# Substitutions in an antibody against a RelE/ParE toxin

A helical tryptophan stood out at the binding site of the target, a type II toxin-antitoxin system RelE/ParE family toxin from Gammaproteobacteria. Both chains of the starting antibody Fv closed around it. All structures and binding outcomes here were computed predictions, not laboratory measurements.

Target: MKNVKFYLRGHARTDIAKIRQYTIKEWGHNQWDKYKVALFKKLQSLANNPHMGANIEEVSSNAFRFPINNHVIYYAKREDTIVFVGV

Starting antibody: VH: QVQLVQSGGEVKKPGASVKVSCKASGYTSTNVIISWVRQAPGQGLEWMGWILPDSGYTKYAQKVQGRVSMTIDTHTSTANMELRSLRSDDTAVYYCAKSYPPDPFNDRSYKNNVWGQGTTVTVSS VL: DVVMTQSPLSLPVTLGQPASISCRSSQSLEHKFFGAGLSWFQQRPGQSPRRLIYKVSNRDSGVPDRFSGSGSGTDFTLKISRVEAEDVGVYYCMQSTQSPWTFGGGTKVEIK

The predicted pose of the binder on its target:
């Protein structure tokens, strides 16, 4: 019962759009529906437990990165929320 | 653990059709790709197309577009590939293979890649 | 369509020596989020193909660690660090970054 609110800022929105575009083109809409569910589940998991990612101390004590497959999810803690800035 | 067992070899005349079946043993996942690949005698591998069992969505190679149909019977875990209007250059071993769509968020999406034993289709006058 | 060109077409090797197979694609196989859809398959004489490597460098389960893949963009390599007798067969690269999926022409590995 403690889903931390999160927002998508910076390049995170366009990153997701690129994933969607490729997925729909190659695999169809049903495959994107599956990936969207999995993606947002992962984002919520990171929001609920930010220290699953590594702190980027040279940027901020509140900045994190989480490697996943071929890219890195970037996010920051802000008060009671998490801001995803790259996916 | 998972095996793909294909139907037996067939000899056909030009203009006929052939249907090759591919049955999965073991549990069936809905998040898989069933691909069909053929190999003419002494030649390399040629992708013919694939089907997503959970949606029935297909893609076919241009060379066989219009002559091929790929279907799934989920109750029997059997994929079927039908090739119509056969020509002598359709003589080949036909393979089915199971794989997974790439998932940018989950490495486990690259689990087992499994191939059937192959089905020889000979088209001769 | 993405054209996949393998070299060499025939590769005689001495047991215990390394082997290297090249694969080049007519356009980049890279996707920022999905990686490069480049796989390597082995087909032993009289057998079905078997995937050895996926996403350029990842070995499938049960594949010996003497097999390794590398490369990026349009240039990819499969290496066998020490060839064994069971490695005889034809090796294929394949791209799955975009439809239609396409195979290289194959490289026949044989013991000299």
């Amino acid at each position: 019962m403690k889903n931390v609110k999160f927002y998508l800022r910076g390049h995170a929105r366009t990153d997701i759009a690129k994933i969607r575009q490729y997925t729909i083109k190659e695999w169809g809409h049903n495959q994107w529906d599956k990936y969207k569910v999995a993606l947002f589940k992962k984002l919520q998991s990171l929001a609920n437990n930010p220290h699953m990612g590594a702190n980027i101390e040279e940027v901020s004590s509140n900045a994190f990165r989480f490697p996943i497959n071929n890219h890195v999810i970037y996010y920051a803690k802000r008060e009671d929320t998490i801001v995803f800035v790259g996916v | 653990q998972v095996q793909l067992v294909q139907s037996g070899g067939e000899v056909k005349k030009p203009g006929a059709s052939v249907k090759v079946s591919c049955k999965a043993s073991g549990y069936t996942s809905t998040n898989v790709i069933i691909s069909w690949v053929r190999q003419a005698p002494g030649q390399g591998l040629e992708w013919m197309g694939w089907i997503l069992p959970d949606s029935g969505y297909t893609k076919y190679a241009q060379k066989v577009q219009g002559r091929v149909s790929m279907t799934i019977d989920t109750h029997t875990s059997t994929a079927n590939m039908e090739l119509r209007s056969l020509r002598s250059d359709d003589t080949a071993v036909y393979y089915c293979a199971k794989s997974y769509p790439p998932d940018p968020f989950n490495d486990r999406s690259y689990k087992n890649n499994v191939w059937g034993q192959g089905t020889t289709v000979t088209v001769s006058s | 369509d993405v054209v996949m060109t393998q070299s060499p077409l025939s590769l005689p090797v001495t047991l215990g020596q390394p082997a290297s197979i090249s694969c080049r694609s007519s356009q980049s196989l890279e996707h920022k989020f999905f990686g490069a859809g480049l796989s390597w398959f082995q087909q032993r004489p009289g057998q079905s193909p078997r995937r050895l490597i996926y996403k350029v460098s990842n070995r499938d389960s049960g594949v010996p660690d003497r097999f390794s893949g590398s490369g990026s963009g349009t240039d990819f390599t499969l290496k066998i660090s020490r060839v064994e007798a069971e490695d005889v067969g034809v090796y294929y690269c394949m791209q799955s970054t975009q439809s239609p999926w396409t195979f290289g022409g194959g490289t026949k590995v044989e013991i000299k």

That tryptophan, Trp27, lay against H:Ile33, H:Trp50, H:Leu52, H:Tyr57, H:Pro101, H:Pro102 and L:Trp101. H: and L: mark the heavy and light chains, numbered sequentially, and target residues carry no prefix. Each mutant was made from and compared with the parent, the best design up to that point.

## 1. L:serine 96 to leucine

L:Ser96, in CDR-L3, only grazed Tyr22. Leucine left predicted affinity about the same. Despite its bulk, it made equally little contact.

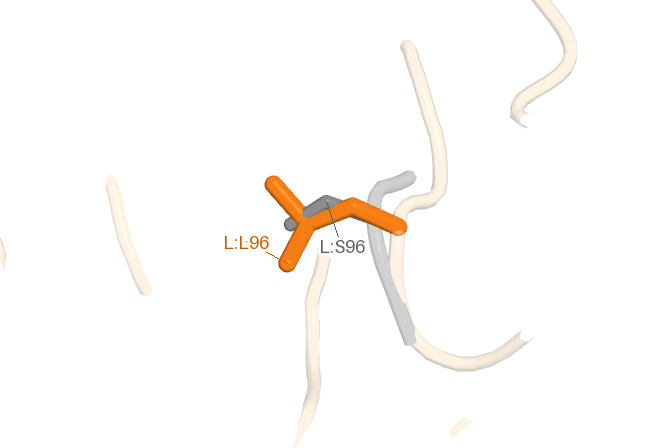
L:serine 96 to leucine, with the old side chain gray and the new orange; target residues, blue in close-ups, were too distant to draw. These views use one predicted model apiece and draw its polar contacts as dashes; only those that persist from model to model count as bonds in the text.

## 2. L:serine 96 to histidine

The same serine at the edge of Tyr22 became histidine. This was predicted to be harmless. The contact stayed marginal, while H:Phe105 exchanged Ile68 for Tyr35.

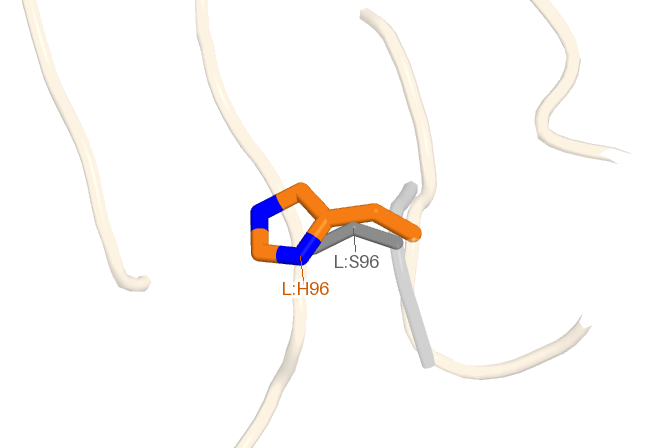
L:serine 96 to histidine, with no target residue near enough to draw.

## 3. H:tyrosine 57 to serine

H:Tyr57, in CDR-H2, rested on Trp27 and Gly28. The serine mutant scored about level with the parent. Both contacts disappeared, suggesting that the other residues around Trp27 sufficed.

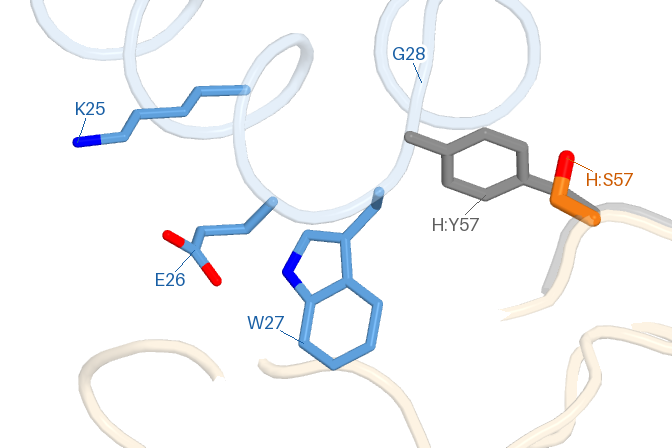
H:tyrosine 57 to serine, beside Lys25, Glu26, Trp27 and Gly28.

## 4. L:phenylalanine 34 to leucine

L:Phe34, in CDR-L1, nestled among Ile19, Tyr22 and Tyr35. With leucine, predicted affinity decreased. It reached only Tyr22, while L:Phe33 lost Lys18 and H:Pro104 lost its backbone hydrogen bond to Asn69. The broader ring probably spanned this hydrophobic patch better.

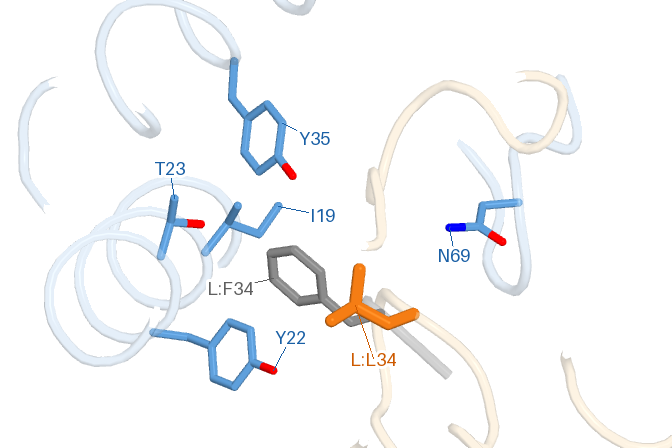
L:phenylalanine 34 to leucine, beside Ile19, Tyr22 and Tyr35.

## 5. H:aspartate 103 to serine

H:Asp103, in CDR-H3, leaned on Tyr35, and its backbone hydrogen-bonded to Asn69. The serine mutant was predicted to bind better and became the parent.

Serine kept the bond but released Tyr35. H:Phe105 gained Tyr35 and Ala38 while leaving Ile19, and H:Pro104 lost its bond to Asn69. A smaller, uncharged residue may have let the loop settle more favorably.

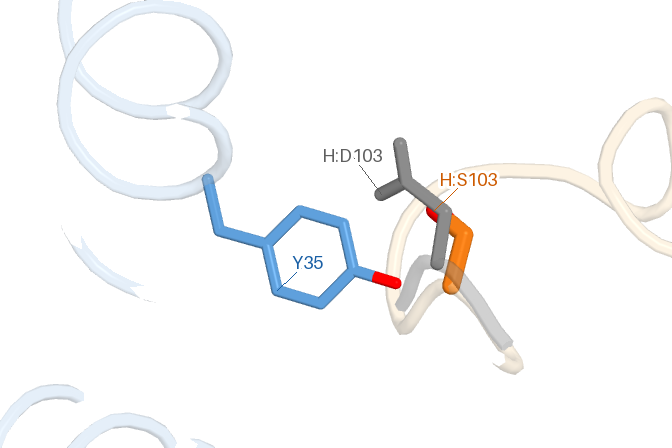
H:aspartate 103 to serine, beside Tyr35.

## 6. H:serine 103 to aspartate, H:asparagine 106 to aspartate, L:alanine 36 to serine

H:Ser103 bonded to Asn69 through its backbone, H:Asn106 brushed Asn69, and L:Ala36 had no lasting target contact. The mutant underperformed in silico.

H:Asp103 regained Tyr35, and H:Phe105 traded Ala38 for Ile19 and His71. The other substituted residues gained nothing. Undoing the previous substitution plausibly contributed, although its effect was not isolated here.

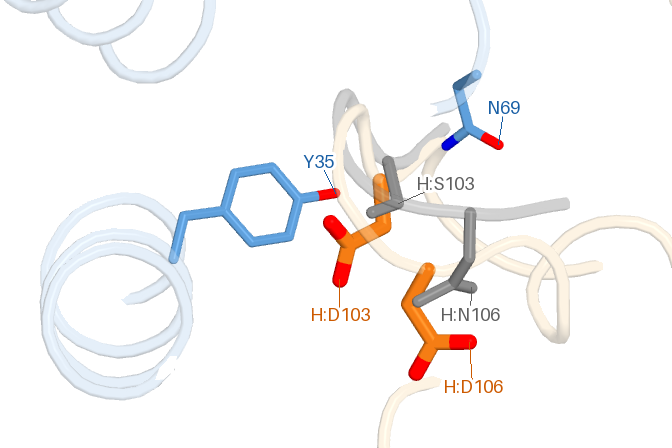
H:serine 103 and H:asparagine 106, each to aspartate, beside Tyr35 and Asn69.

## 7. L:phenylalanine 33 to leucine

L:Phe33, in CDR-L1, covered Asp15, Lys18, Ile19 and His71. Leucine was predicted to be harmful. It retained only Ile19 and His71, apparently lacking the ring's reach along the helix.

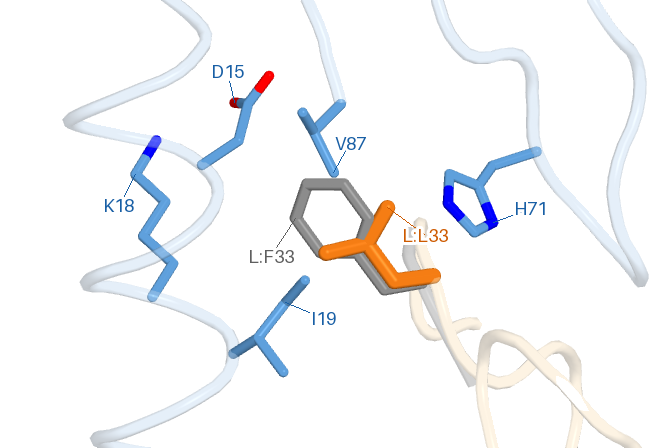
L:phenylalanine 33 to leucine, among Asp15, Lys18, Ile19, His71 and Val87.

## 8. L:histidine 31 to tyrosine, L:serine 96 to threonine, L:serine 99 to glutamine

L:His31 lay against Tyr22, L:Ser96 skimmed it, and L:Ser99 hydrogen-bonded to Glu26. The combination scored below the parent.

L:Tyr31 added a bond to the Lys18 backbone, and L:Thr96 remained peripheral. The L:Gln99 side chain bonded to the backbone of Glu26 instead of its carboxylate, and the salt bridge from H:Lys59 to Glu26 disappeared. Poorer pairing with Glu26 may have outweighed the added bond.

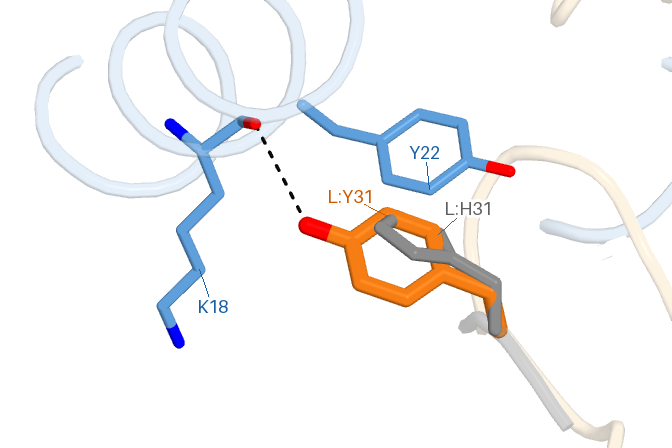
L:histidine 31 to tyrosine, beside Lys18 and Tyr22.

## 9. H:leucine 52 to serine

H:Leu52, in CDR-H2, helped enclose Trp27. Predicted affinity was essentially unchanged with serine. That contact and the H:Lys59 salt bridge to Glu26 both vanished, so neither seemed essential.

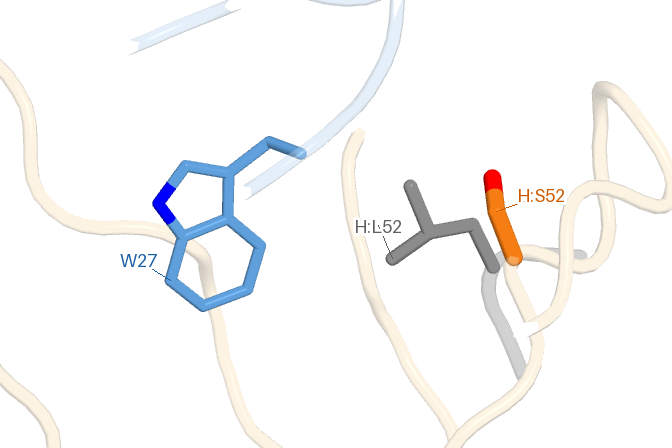
H:leucine 52 to serine, beside Trp27.

## 10. H:phenylalanine 105 to aspartate

H:Phe105, in CDR-H3, sat among Tyr35, Ala38, Leu39 and Ile68. The aspartate mutant was predicted to bind worse. Only the Ile68 contact survived, and a short, charged side chain was probably ill suited to this largely nonpolar surface.

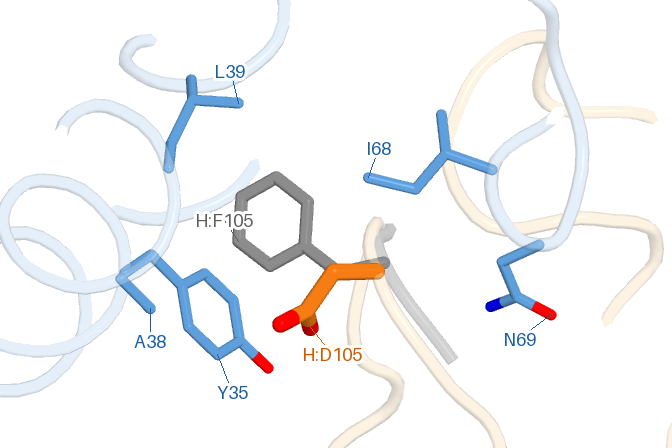
H:phenylalanine 105 to aspartate, among Tyr35, Ala38, Leu39 and Ile68.

## 11. H:asparagine 31 to arginine, H:aspartate 107 to glutamate, L:glycine 35 to glutamine

H:Asn31 hydrogen-bonded to Gln31, while H:Asp107 and L:Gly35 lightly touched Asn69 and Asn70, respectively. Predicted affinity decreased sharply.

L:Gln35 met Asn70, and the backbones of H:Glu107 and H:Pro104 bonded to Asn69. However, H:Arg31 and H:Pro101 lost Gln31, H:Phe105 lost Ala38, and L:Phe34 lost Ile19. The larger side chains together may have unsettled several loops.

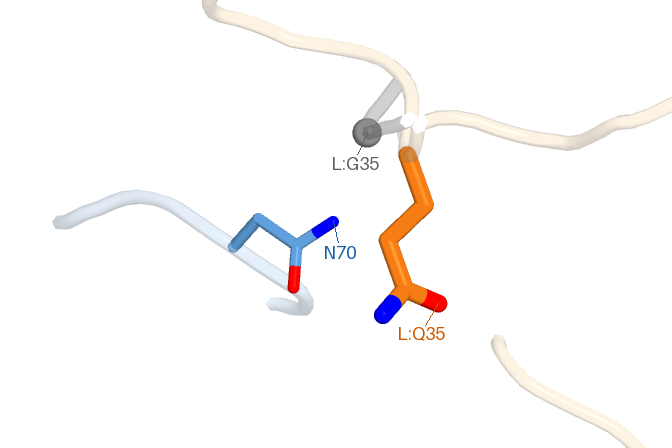
L:glycine 35 to glutamine, beside Asn70.

## 12. H:proline 104 to alanine, L:lysine 55 to glutamate, L:serine 99 to aspartate

H:Pro104 pressed against Ile19 and Tyr35, L:Lys55 hydrogen-bonded to Asn69 and Asn70, and L:Ser99 to Glu26. This mutant scored far below the parent.

It could not be placed reliably on the target, leaving its contacts unknown. A looser CDR-H3, a lost hydrogen-bond donor and repulsion from Glu26 were all possible causes.

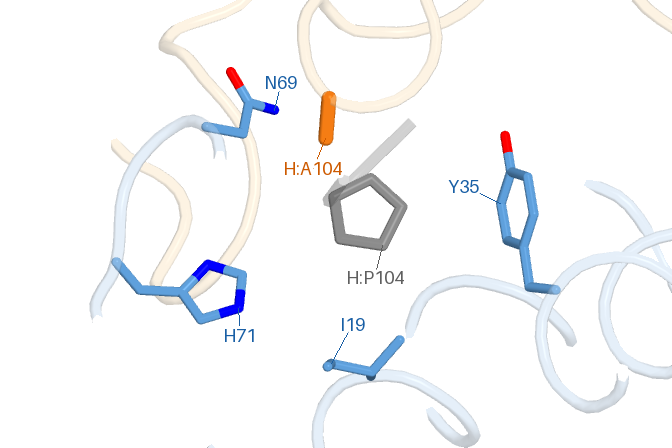
H:proline 104 to alanine, overlaid on the parent's pose beside Ile19, Tyr35, Asn69 and His71.

## 13. H:tyrosine 57 to tryptophan

H:Tyr57 still contacted Trp27 and Gly28. Enlarging its ring was predicted to be harmless. Tryptophan also reached Glu26, but as with serine, the extent of contact here seemed to matter little.

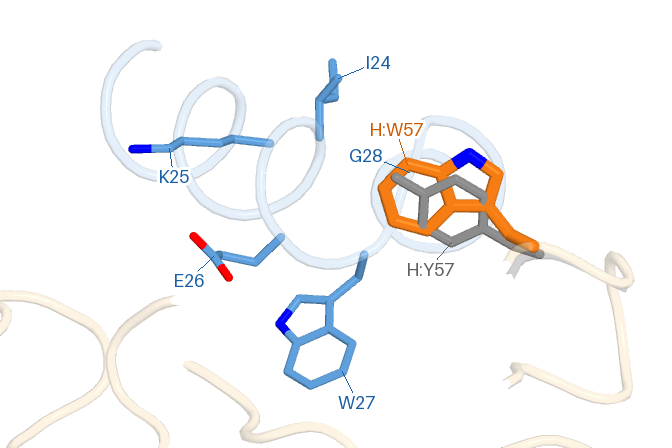
H:tyrosine 57 to tryptophan, beside Glu26, Trp27 and Gly28.

## 14. H:serine 55 to threonine, H:serine 103 to lysine, L:phenylalanine 33 to serine

H:Ser55 touched Asn30, H:Ser103 bonded to Asn69, and L:Phe33 spanned Asp15, Lys18, Ile19 and His71. The mutant underperformed severely in silico.

No dependable binding geometry emerged. Removing the ring was a plausible cause, given mutant 7, but the other substitutions could have contributed.

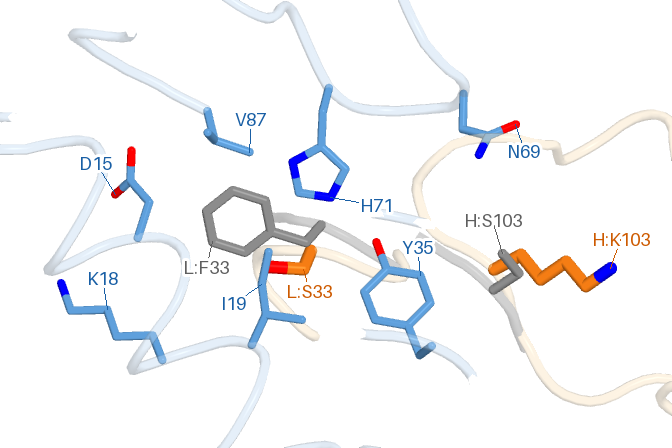
L:phenylalanine 33 to serine and H:serine 103 to lysine, with Asp15, Lys18, Ile19, Tyr35, Asn69 and His71.

## 15. H:phenylalanine 105 to methionine

H:Phe105 occupied the patch formed by Tyr35, Ala38, Leu39 and Ile68. Methionine increased predicted affinity and was carried forward. It gave up Tyr35, kept the others and reached Lys42. Unlike aspartate, it preserved nonpolar character, and its flexibility may have allowed a closer fit than the ring.

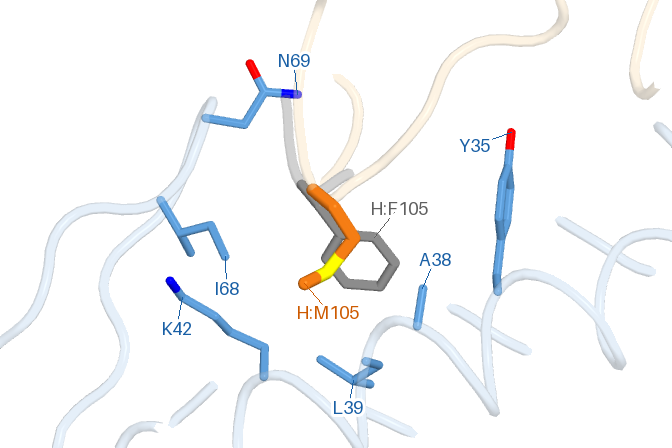
H:phenylalanine 105 to methionine, among Tyr35, Ala38, Leu39, Lys42 and Ile68.

## 16. L:serine 96 to aspartate

L:Ser96 remained at the fringe of Tyr22. The aspartate mutant scored on a par with the new parent. Contact was again minimal, probably explaining why even a charge was tolerated.

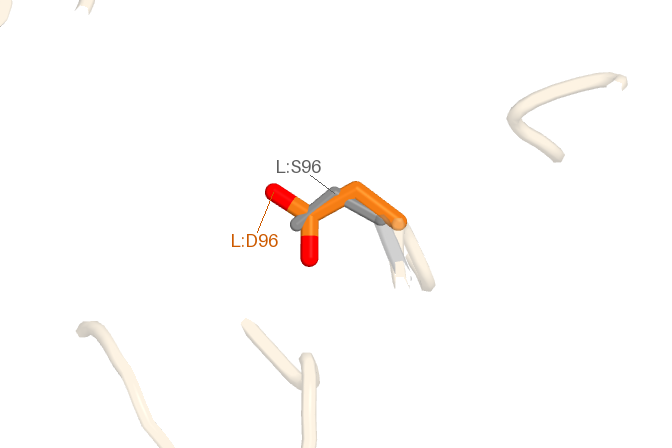
L:serine 96 to aspartate, with no target residue near enough to draw.

## 17. L:histidine 31 to asparagine, L:phenylalanine 33 to tryptophan, L:aspartate 60 to serine

L:His31 rested on Tyr22, and L:Phe33 on Asp15, Lys18, Ile19, His71 and Val87. L:Asp60, in CDR-L2, had no persistent target contact. Together the substitutions were predicted to be helpful, and all were kept.

L:Trp33 retained most of the packing and formed hydrogen bonds to the Val87 backbone and, through its own backbone, to Asn69. L:Asn31 scarcely reached Tyr22, and L:Ser60 stayed unengaged. H:Pro101 lost Gln31, and L:Lys32 lost its salt bridge to Asp15. The indole, both aromatic and a hydrogen-bond donor, offered a possible explanation, but no mutant isolated it.

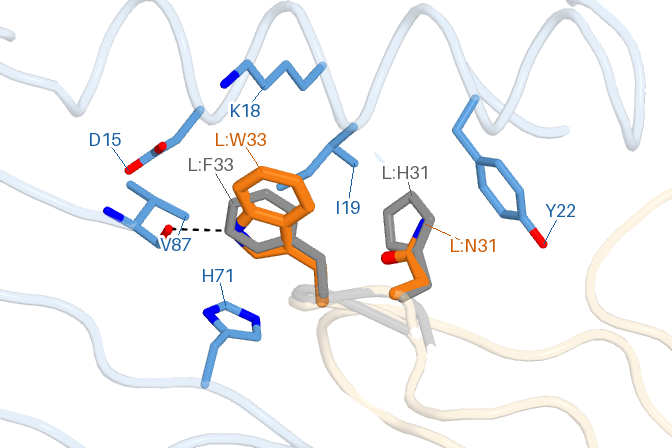
L:phenylalanine 33 to tryptophan and L:histidine 31 to asparagine, with Asp15, Lys18, Ile19, Tyr22, His71 and Val87.

## The resulting design and what the predictions favored

Mutant 17 was the best design and was predicted to bind far better than the starting antibody. It carried H:Ser103, H:Met105, L:Asn31, L:Trp33 and L:Ser60.

Final antibody: VH: QVQLVQSGGEVKKPGASVKVSCKASGYTSTNVIISWVRQAPGQGLEWMGWILPDSGYTKYAQKVQGRVSMTIDTHTSTANMELRSLRSDDTAVYYCAKSYPPSPMNDRSYKNNVWGQGTTVTVSS VL: DVVMTQSPLSLPVTLGQPASISCRSSQSLENKWFGAGLSWFQQRPGQSPRRLIYKVSNRSSGVPDRFSGSGSGTDFTLKISRVEAEDVGVYYCMQSTQSPWTFGGGTKVEIK

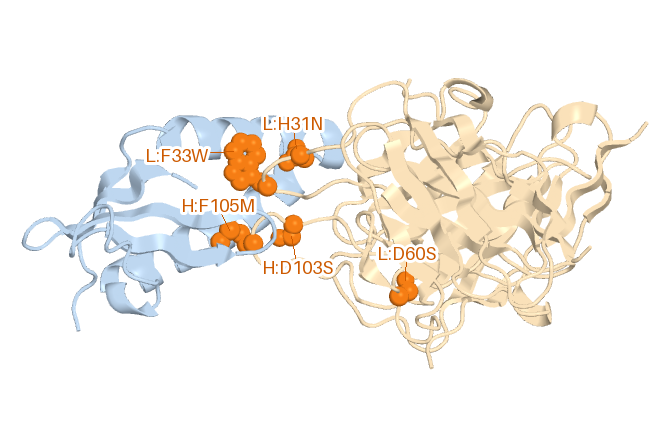
The final complex, with the target pale blue, the antibody pale orange and the substituted side chains as orange spheres.

The predictions favored nonpolar coverage by CDR-L1 and CDR-H3. That meant aromatic rings at L:33 and L:34, around Ile19, and a hydrophobic side chain at H:105, preferably methionine, against Leu39 and Ile68. At H:103, whose backbone bonded to Asn69, small, neutral serine was preferred to aspartate.

Trp27 stayed enclosed in the best design, although H:52 and H:57 each tolerated serine. Peripheral L:96 accepted varied chemistry without benefit. H:Pro104 and the hydrogen-bonding residues H:Asn31, L:Lys55 and L:Ser99 appeared worth keeping, though they were changed only in combinations. The clearest changes to avoid, by these predictions, were shrinking either CDR-L1 phenylalanine and placing a short acidic side chain at H:105.